# Interface mutations in a nanobody designed against an Exiguobacterium general stress protein

The starting design was a 112-residue nanobody (VHH) modelled against a general stress protein with an FMN-binding split barrel domain, from Exiguobacterium. All structures and binding effects were computed, and none was measured experimentally. Residues are numbered sequentially along each chain, without an antibody numbering scheme.

Target sequence: MTRTEHLEATRILQHLFNASSFVGIDFGSGPNHHLLYFKRDGNESWLSIEGPWYVHSSGPSFNEDEQLHHLVGLRRERVRSVRLTEDNPNLELTFESGSVLFVNGYHEQYESWQAGDARPLGGEHFLLVAMPQGDLAVFAEDDV

Starting nanobody: EVQLVESGGGLVQAGGSLRLSCVASGIRLGGSRTAWYRQPPGNERDWVATIVKKYIYPADSVKGRFTVSRDNAKNTLYLQMNSLEPEDTATYYCWDGSSHIWGQGTLVTVSS

Computed backbone of the complex, before any changes:
Amino acid sequence: MTRTEHLEATRILQHLFNASSFVGIDFGSGPNHHLLYFKRDGNESWLSIEGPWYVHSSGPSFNEDEQLHHLVGLRRERVRSVRLTEDNPNLELTFESGSVLFVNGYHEQYESWQAGDARPLGGEHFLLVAMPQGDLAVFAEDDV
Amino acid sequence: EVQLVESGGGLVQAGGSLRLSCVASGIRLGGSRTAWYRQPPGNERDWVATIVKKYIYPADSVKGRFTVSRDNAKNTLYLQMNSLEPEDTATYYCWDGSSHIWGQGTLVTVSS
Repeated sequence: MTRTEHLEATRILQHLFNASSFVGIDFGSGPNHHLLYFKRDGNESWLSIEGPWYVHSSGPSFNEDEQLHHLVGLRRERVRSVRLTEDNPNLELTFESGSVLFVNGYHEQYESWQAGDARPLGGEHFLLVAMPQGDLAVFAEDDV
Repeated sequence: EVQLVESGGGLVQAGGSLRLSCVASGIRLGGSRTAWYRQPPGNERDWVATIVKKYIYPADSVKGRFTVSRDNAKNTLYLQMNSLEPEDTATYYCWDGSSHIWGQGTLVTVSS
């Protein structure tokens, strides 16, 4: 991913998530993914997590049940900032409490995460996909 | 019910070409993210290529040899495979990114 592509993707992610409230989650049933919903002033965005993830806080060490508990515990929190790492498209959402949701952006065979602004067919202005093998695909609505 | 059905697999000589089809029902491929994967005998599934909107993302191993296309009127995804080599021997699967549904696969065997 070039520096220019990284800057553009970061700006889109900030547009989608900064100052938005985490308001919902669908637990995945197939490949065990989680779909997170965010709202800001009538705008909706979403994050689909399919790769490794965790919530970092001042709490105890990671275990599987505690991580899901920490994720649900972020409901109604506002996102303070969003960071995309340069080497792999790892995603970091920092919430107002200081908790950080980290999603690993690398998987050899599968997409790690996706993000967008509208879920209905044909409605989204932006779509980002953490592609297999560490690539990031970025789309705007006008690419139709 | 969402279903994906692959076809077009078979035996082909090295250097040859083959076109695979994936017909979808229960979803519209034109509004989705769709991919081809393959599973070589005795190995894990490998990503082959993804199409999102009108853009195609091939894996490095097939770039320049394989092309993905979609016919929205027929709700069908295609994989055109050229310059085939024995290492391309695998069961090829279609995958839909919105529903996470897999097809049942079609076998491609490339002989030397």

The nanobody lay across a set of target strands and their adjoining loops. Arg33 in CDR1 formed a salt bridge with target Glu111, while CDR2 residues Thr50, Val52 and Tyr57 covered a nonpolar patch comprising target Met131, Ala137 and Phe139. Lys53, Lys54 and Tyr55 reached toward target Glu124 and Asp143. Framework residues Tyr37, Asp46, Trp47 and Trp102 gathered around target Gln109 and Tyr110, and CDR3 contributed Trp95 and His100.

Each round was compared with the parent sequence, the best design up to that point.

## 1. Arg33Gln and Tyr57Met

Mutating arginine 33 to glutamine and tyrosine 57 to methionine greatly reduced predicted binding, and the variant could not be placed reliably on the target. In the parent, Arg33 had paired with target Glu111 and lain against Gln114 and Val129, while Tyr57 covered target Met131, Ala137 and Phe139. Glutamine cannot form a salt bridge, and methionine lacks a flat ring, so either change could have been responsible.

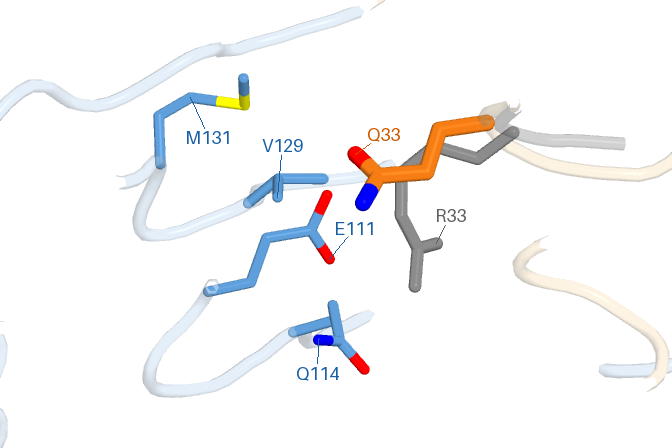
Arg33Gln overlaid on the parent pose near target Glu111, Gln114, Val129 and Met131, with the old side chain gray, the new one orange and target residues blue. Dashes in these pictures mark polar contacts in a single prediction; some don't hold up in repeat predictions, and the text doesn't count them.

## 2. Lys53Arg

Changing lysine 53 to arginine in CDR2 left predicted binding essentially unchanged. Arginine retained the salt bridge with target Glu124 and added a hydrogen bond to its backbone, but gave up lysine's contact with Phe139. Binder Tyr55 also stopped packing against target Asp143, and binder His100 lost its hydrogen bond to target Glu50. Gains and losses may have cancelled, and the parent was kept.

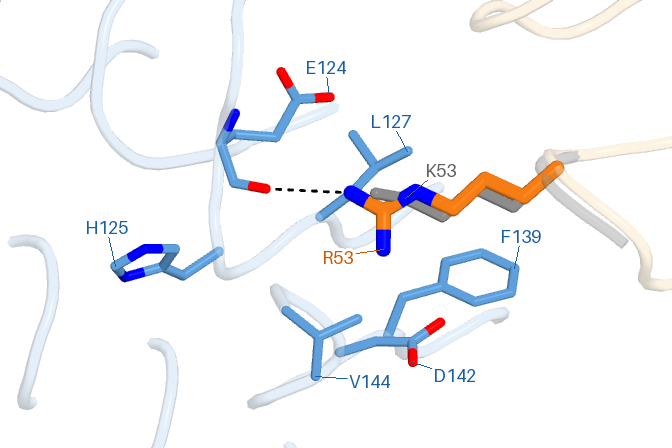
Lys53Arg beside target Glu124, His125, Leu127 and Phe139.

## 3. Arg33Tyr and Tyr55Lys

The combination of arginine 33 to tyrosine and tyrosine 55 to lysine was expected to reduce affinity. No dependable pose emerged. A neutral ring at position 33 could not reproduce the charge pairing with target Glu111. In CDR2, Tyr55 had rested on target Phe139 and Asp143 and hydrogen-bonded to the latter, but the effect of replacing it could not be separated from that of losing the arginine.

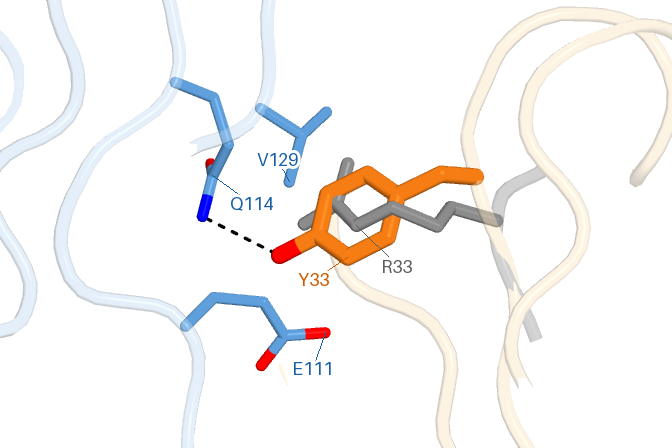
Arg33Tyr with target Glu111, Gln114 and Val129.

## 4. Thr50Ser and Tyr57Arg

With threonine 50 changed to serine and tyrosine 57 to arginine, predicted binding fell sharply and the binding mode became uncertain. Both original residues had touched target Met131. Serine lacks threonine's methyl group, and arginine would bring a charge onto the nonpolar surface beneath Tyr57. Either mutation could have weakened the packing there.

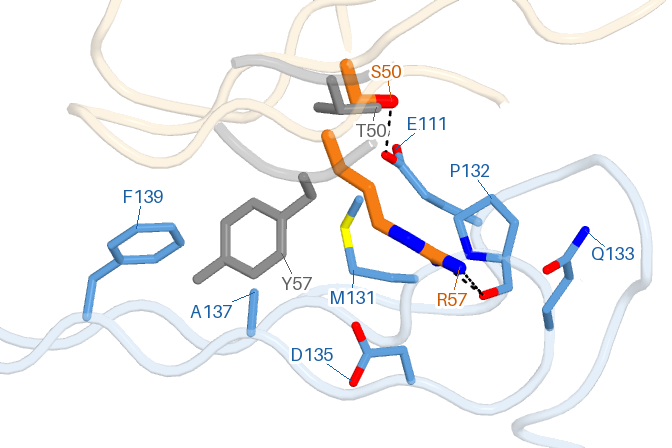
Thr50Ser and Tyr57Arg near target Met131, Ala137 and Phe139.

## 5. Tyr57Val

The single mutation of tyrosine 57 to valine was expected to reduce affinity severely, and it yielded no well-defined complex. Valine is nonpolar, but probably too short to span target Met131, Ala137 and Phe139 as the ring had. Hydrophobicity alone therefore appeared insufficient at this position.

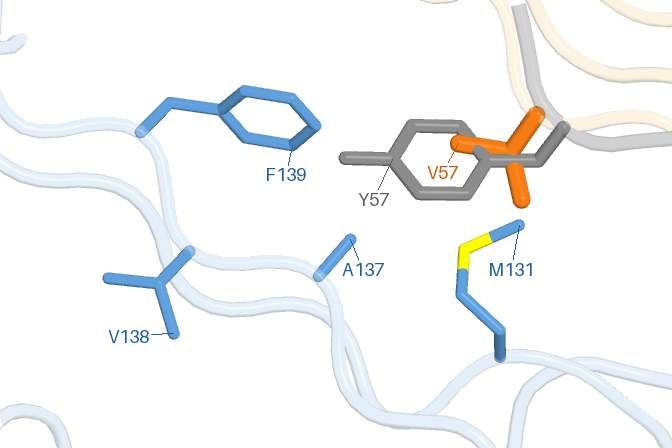
Tyr57Val facing target Met131, Ala137, Val138 and Phe139.

## 6. Tyr57Phe

Replacing tyrosine 57 with phenylalanine made no appreciable difference to predicted binding. The new ring covered the same target residues, Met131, Ala137 and Phe139. Together with the valine result, this suggested that the ring mattered and the hydroxyl was dispensable. The parent sequence retained tyrosine.

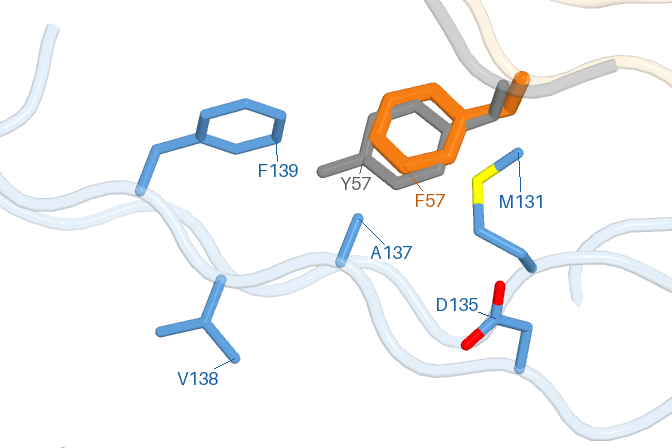
Tyr57Phe facing target Met131, Ala137 and Phe139.

## 7. Ala59Leu

Predicted binding was reduced when alanine 59 was mutated to leucine. This CDR2 alanine had only grazed target Gln133, yet the variant's orientation on the target could not be established. Leucine may have crowded the edge of the interface or disturbed its own loop, though so marginal a contact did not explain the result.

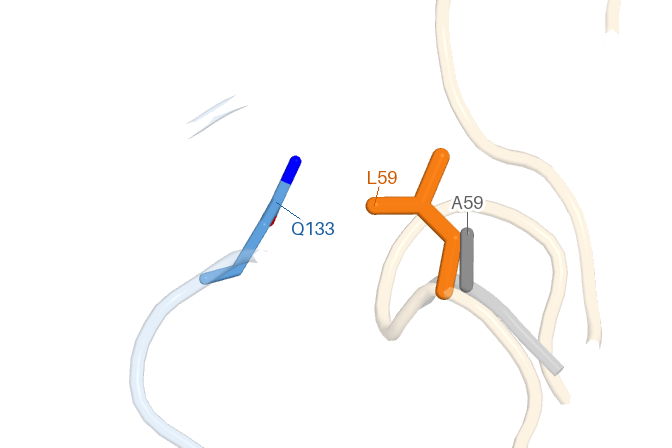
Ala59Leu next to target Gln133.

## 8. Thr50Lys and Tyr55Ala

Mutation of threonine 50 to lysine together with tyrosine 55 to alanine caused a large drop in predicted binding, leaving no credible docked arrangement. Lysine put a long, charged chain where a compact residue had met target Met131. Alanine removed the side chain that had reached target Phe139 and Asp143. Their individual contributions were unresolved.

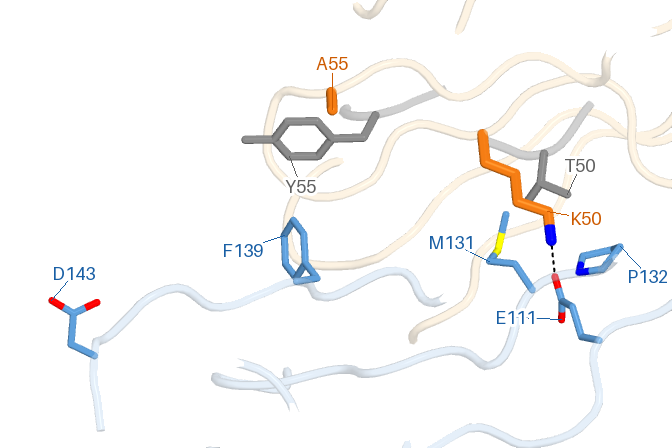
Thr50Lys and Tyr55Ala with target Met131, Phe139 and Asp143.

## 9. Thr50Arg

Threonine 50 to arginine, made alone, strongly reduced predicted binding. The position of the nanobody was again uncertain. Threonine had fitted against target Met131, a site that probably could not accommodate a bulky cation, even with the acidic Glu111 nearby. The lysine variant was consistent with this reading, although it had carried a second mutation.

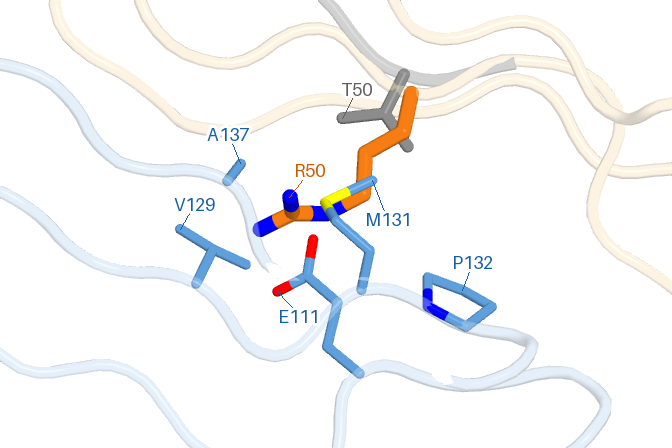
Thr50Arg superimposed on the parent pose near target Glu111, Val129, Met131 and Pro132.

## 10. Arg33Tyr and Lys54Asn

Arginine 33 to tyrosine, paired with lysine 54 to asparagine, was expected to reduce affinity substantially. The prediction did not settle on a pose. Besides the charge that had paired with target Glu111, the variant lacked the CDR2 lysine that had lain against target Asp143 and hydrogen-bonded to its backbone. Removing two cations plausibly suited this acidic surface poorly.

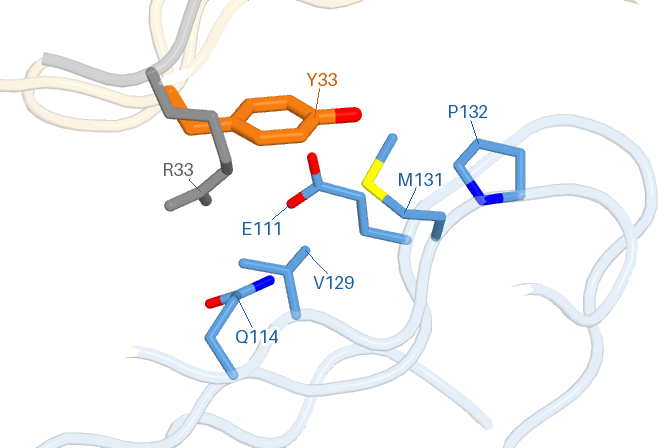
Arg33Tyr overlaid on the parent pose beside target Glu111, Gln114 and Val129.

## 11. Val52Ile

Changing valine 52 to isoleucine improved predicted binding. Valine had contacted target Phe139, and isoleucine kept that contact while also reaching Val129. Its additional carbon probably filled space over the nonpolar strands while preserving valine's branched shape. The gain came even though binder Tyr55 no longer packed against target Asp143. This variant became the parent sequence.

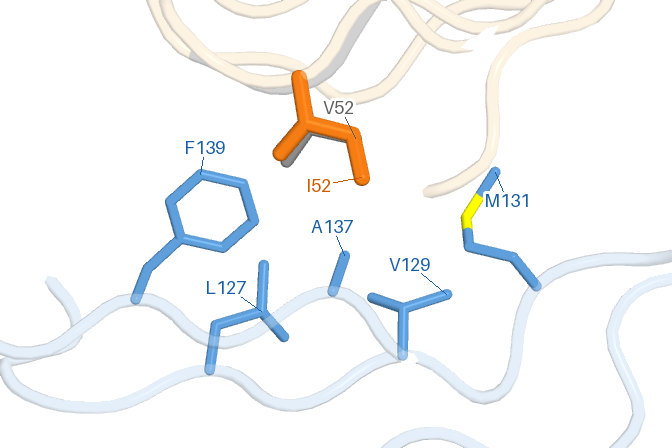
Val52Ile among target Leu127, Val129, Met131 and Phe139.

## 12. Tyr57Leu and His100Arg

On the new parent, tyrosine 57 to leucine and histidine 100 to arginine together reduced predicted binding markedly. No trustworthy complex was obtained. His100 in CDR3 had rested against target His33, and Tyr57 against target Met131, Ala137 and Phe139. The result matched those of the other nonaromatic replacements at position 57, but the longer, charged arginine could also have contributed.

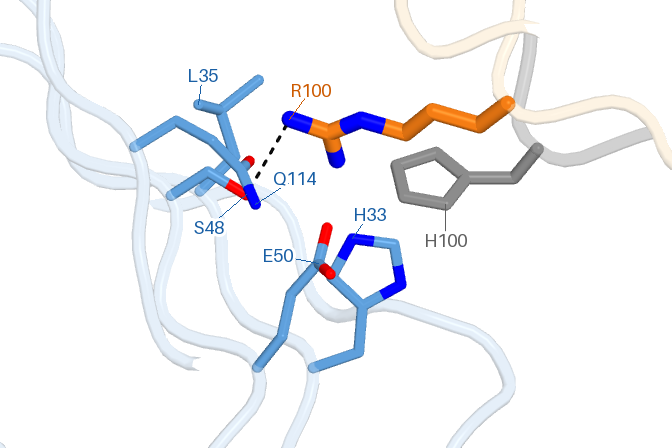
His100Arg near target His33, Leu35, Ser48 and Glu50.

## 13. Lys53Arg and Tyr55Lys

Mutating lysine 53 to arginine and tyrosine 55 to lysine was expected to enhance affinity. In this parent, Lys53 had contacted target Phe139 without forming the Glu124 salt bridge, whereas arginine did both. Lys55 lay against Phe139 as tyrosine had, presumably through the hydrocarbon part of its chain, and added positive charge near the target's acidic C-terminal tail.

Both mutations were carried forward. Neither could be credited individually, since Arg53 alone had been neutral in the earlier background and Lys55 was never tested alone. The tolerance of Lys55 here did suggest that Arg33Tyr had driven the decline in round 3.

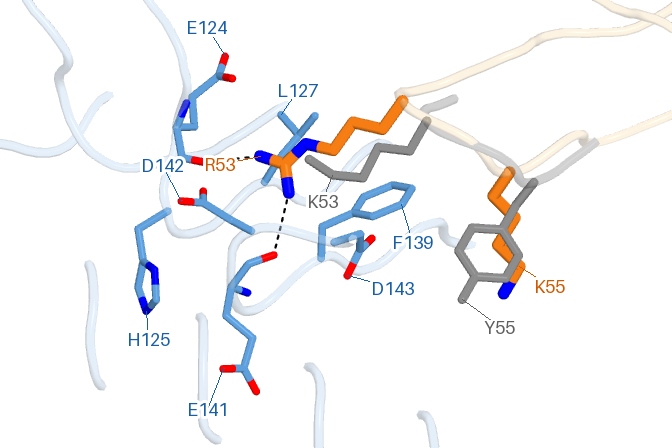
Lys53Arg and Tyr55Lys near target Glu124, Phe139, Glu141, Asp142 and Asp143.

## 14. Arg33Tyr and Lys54Asp

Predicted binding was greatly reduced by arginine 33 to tyrosine combined with lysine 54 to aspartate, and the variant had no reliable placement. Lys54 had by then only brushed target Val144, but aspartate may have been repelled by the acidic tail. The Glu111 salt bridge was also forfeited, as in every variant lacking Arg33. The parent was retained.

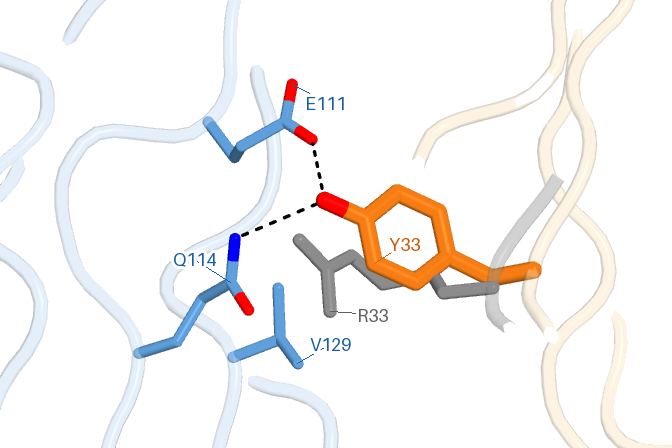
Arg33Tyr alongside target Glu111, Gln114 and Val129.

## 15. Arg53Asp

Converting arginine 53 to aspartate was expected to reduce affinity drastically. The salt bridge with target Glu124 disappeared, and only a marginal contact with Phe139 remained. Binder Arg33 also lost contact with target Gln114, and binder Ile52 with target Val129. A short acidic residue was probably repelled by Glu124 and loosened the neighbouring packing, whereas both long basic residues had suited this site.

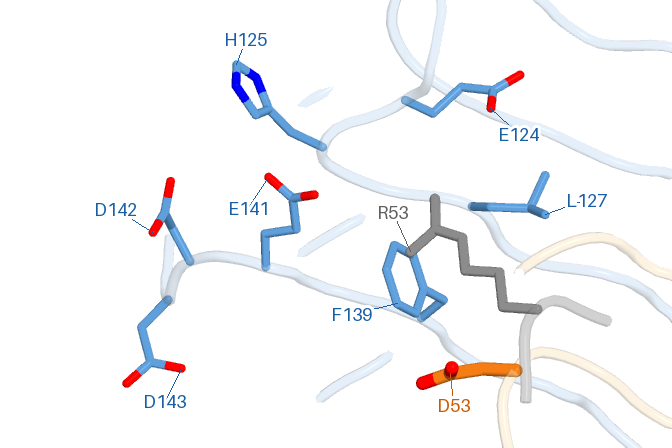
Arg53Asp beside target Glu124, Leu127 and Phe139.

## Final design and target preferences

The best design came from round 13 and carried valine 52 to isoleucine, lysine 53 to arginine and tyrosine 55 to lysine. Its interface was modelled with confidence, and its predicted binding was greatly improved over that of the starting design.

Final nanobody: EVQLVESGGGLVQAGGSLRLSCVASGIRLGGSRTAWYRQPPGNERDWVATIIRKKIYPADSVKGRFTVSRDNAKNTLYLQMNSLEPEDTATYYCWDGSSHIWGQGTLVTVSS

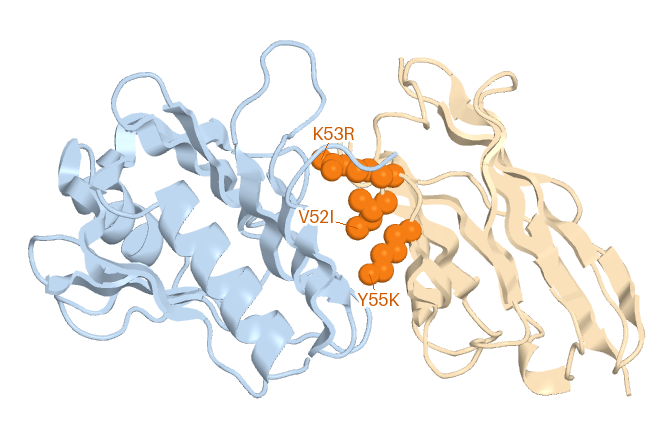
The final complex, with the target pale blue, the nanobody pale orange and side chains differing from the start shown as orange spheres.

The predictions favored close nonpolar packing on target Val129, Met131, Ala137 and Phe139. On the binder, this meant an aromatic ring at position 57 (tyrosine or phenylalanine), isoleucine over valine at 52, and the compact threonine at 50. Around this patch they favored long basic side chains: Arg53 opposite target Glu124, Lys55 in combination with it, and Arg33 opposite target Glu111, although Arg33 was only ever replaced alongside another mutation.

The framework hydrogen bonds from Tyr37, Asp46 and Trp47 to target Gln109 were present in both the starting and final models, as was the packing of Trp102 on target Tyr110 and Trp95 on target Glu111. These binder positions were not varied.

Changes to avoid, according to the predictions, were a nonaromatic residue at 57, a bulky cation at 50, an acidic residue at 53, leucine in place of Ala59 and, probably, loss of the arginine at 33. Positive charge appeared useful where it faced the target's acidic loops and poorly tolerated against the nonpolar patch between them.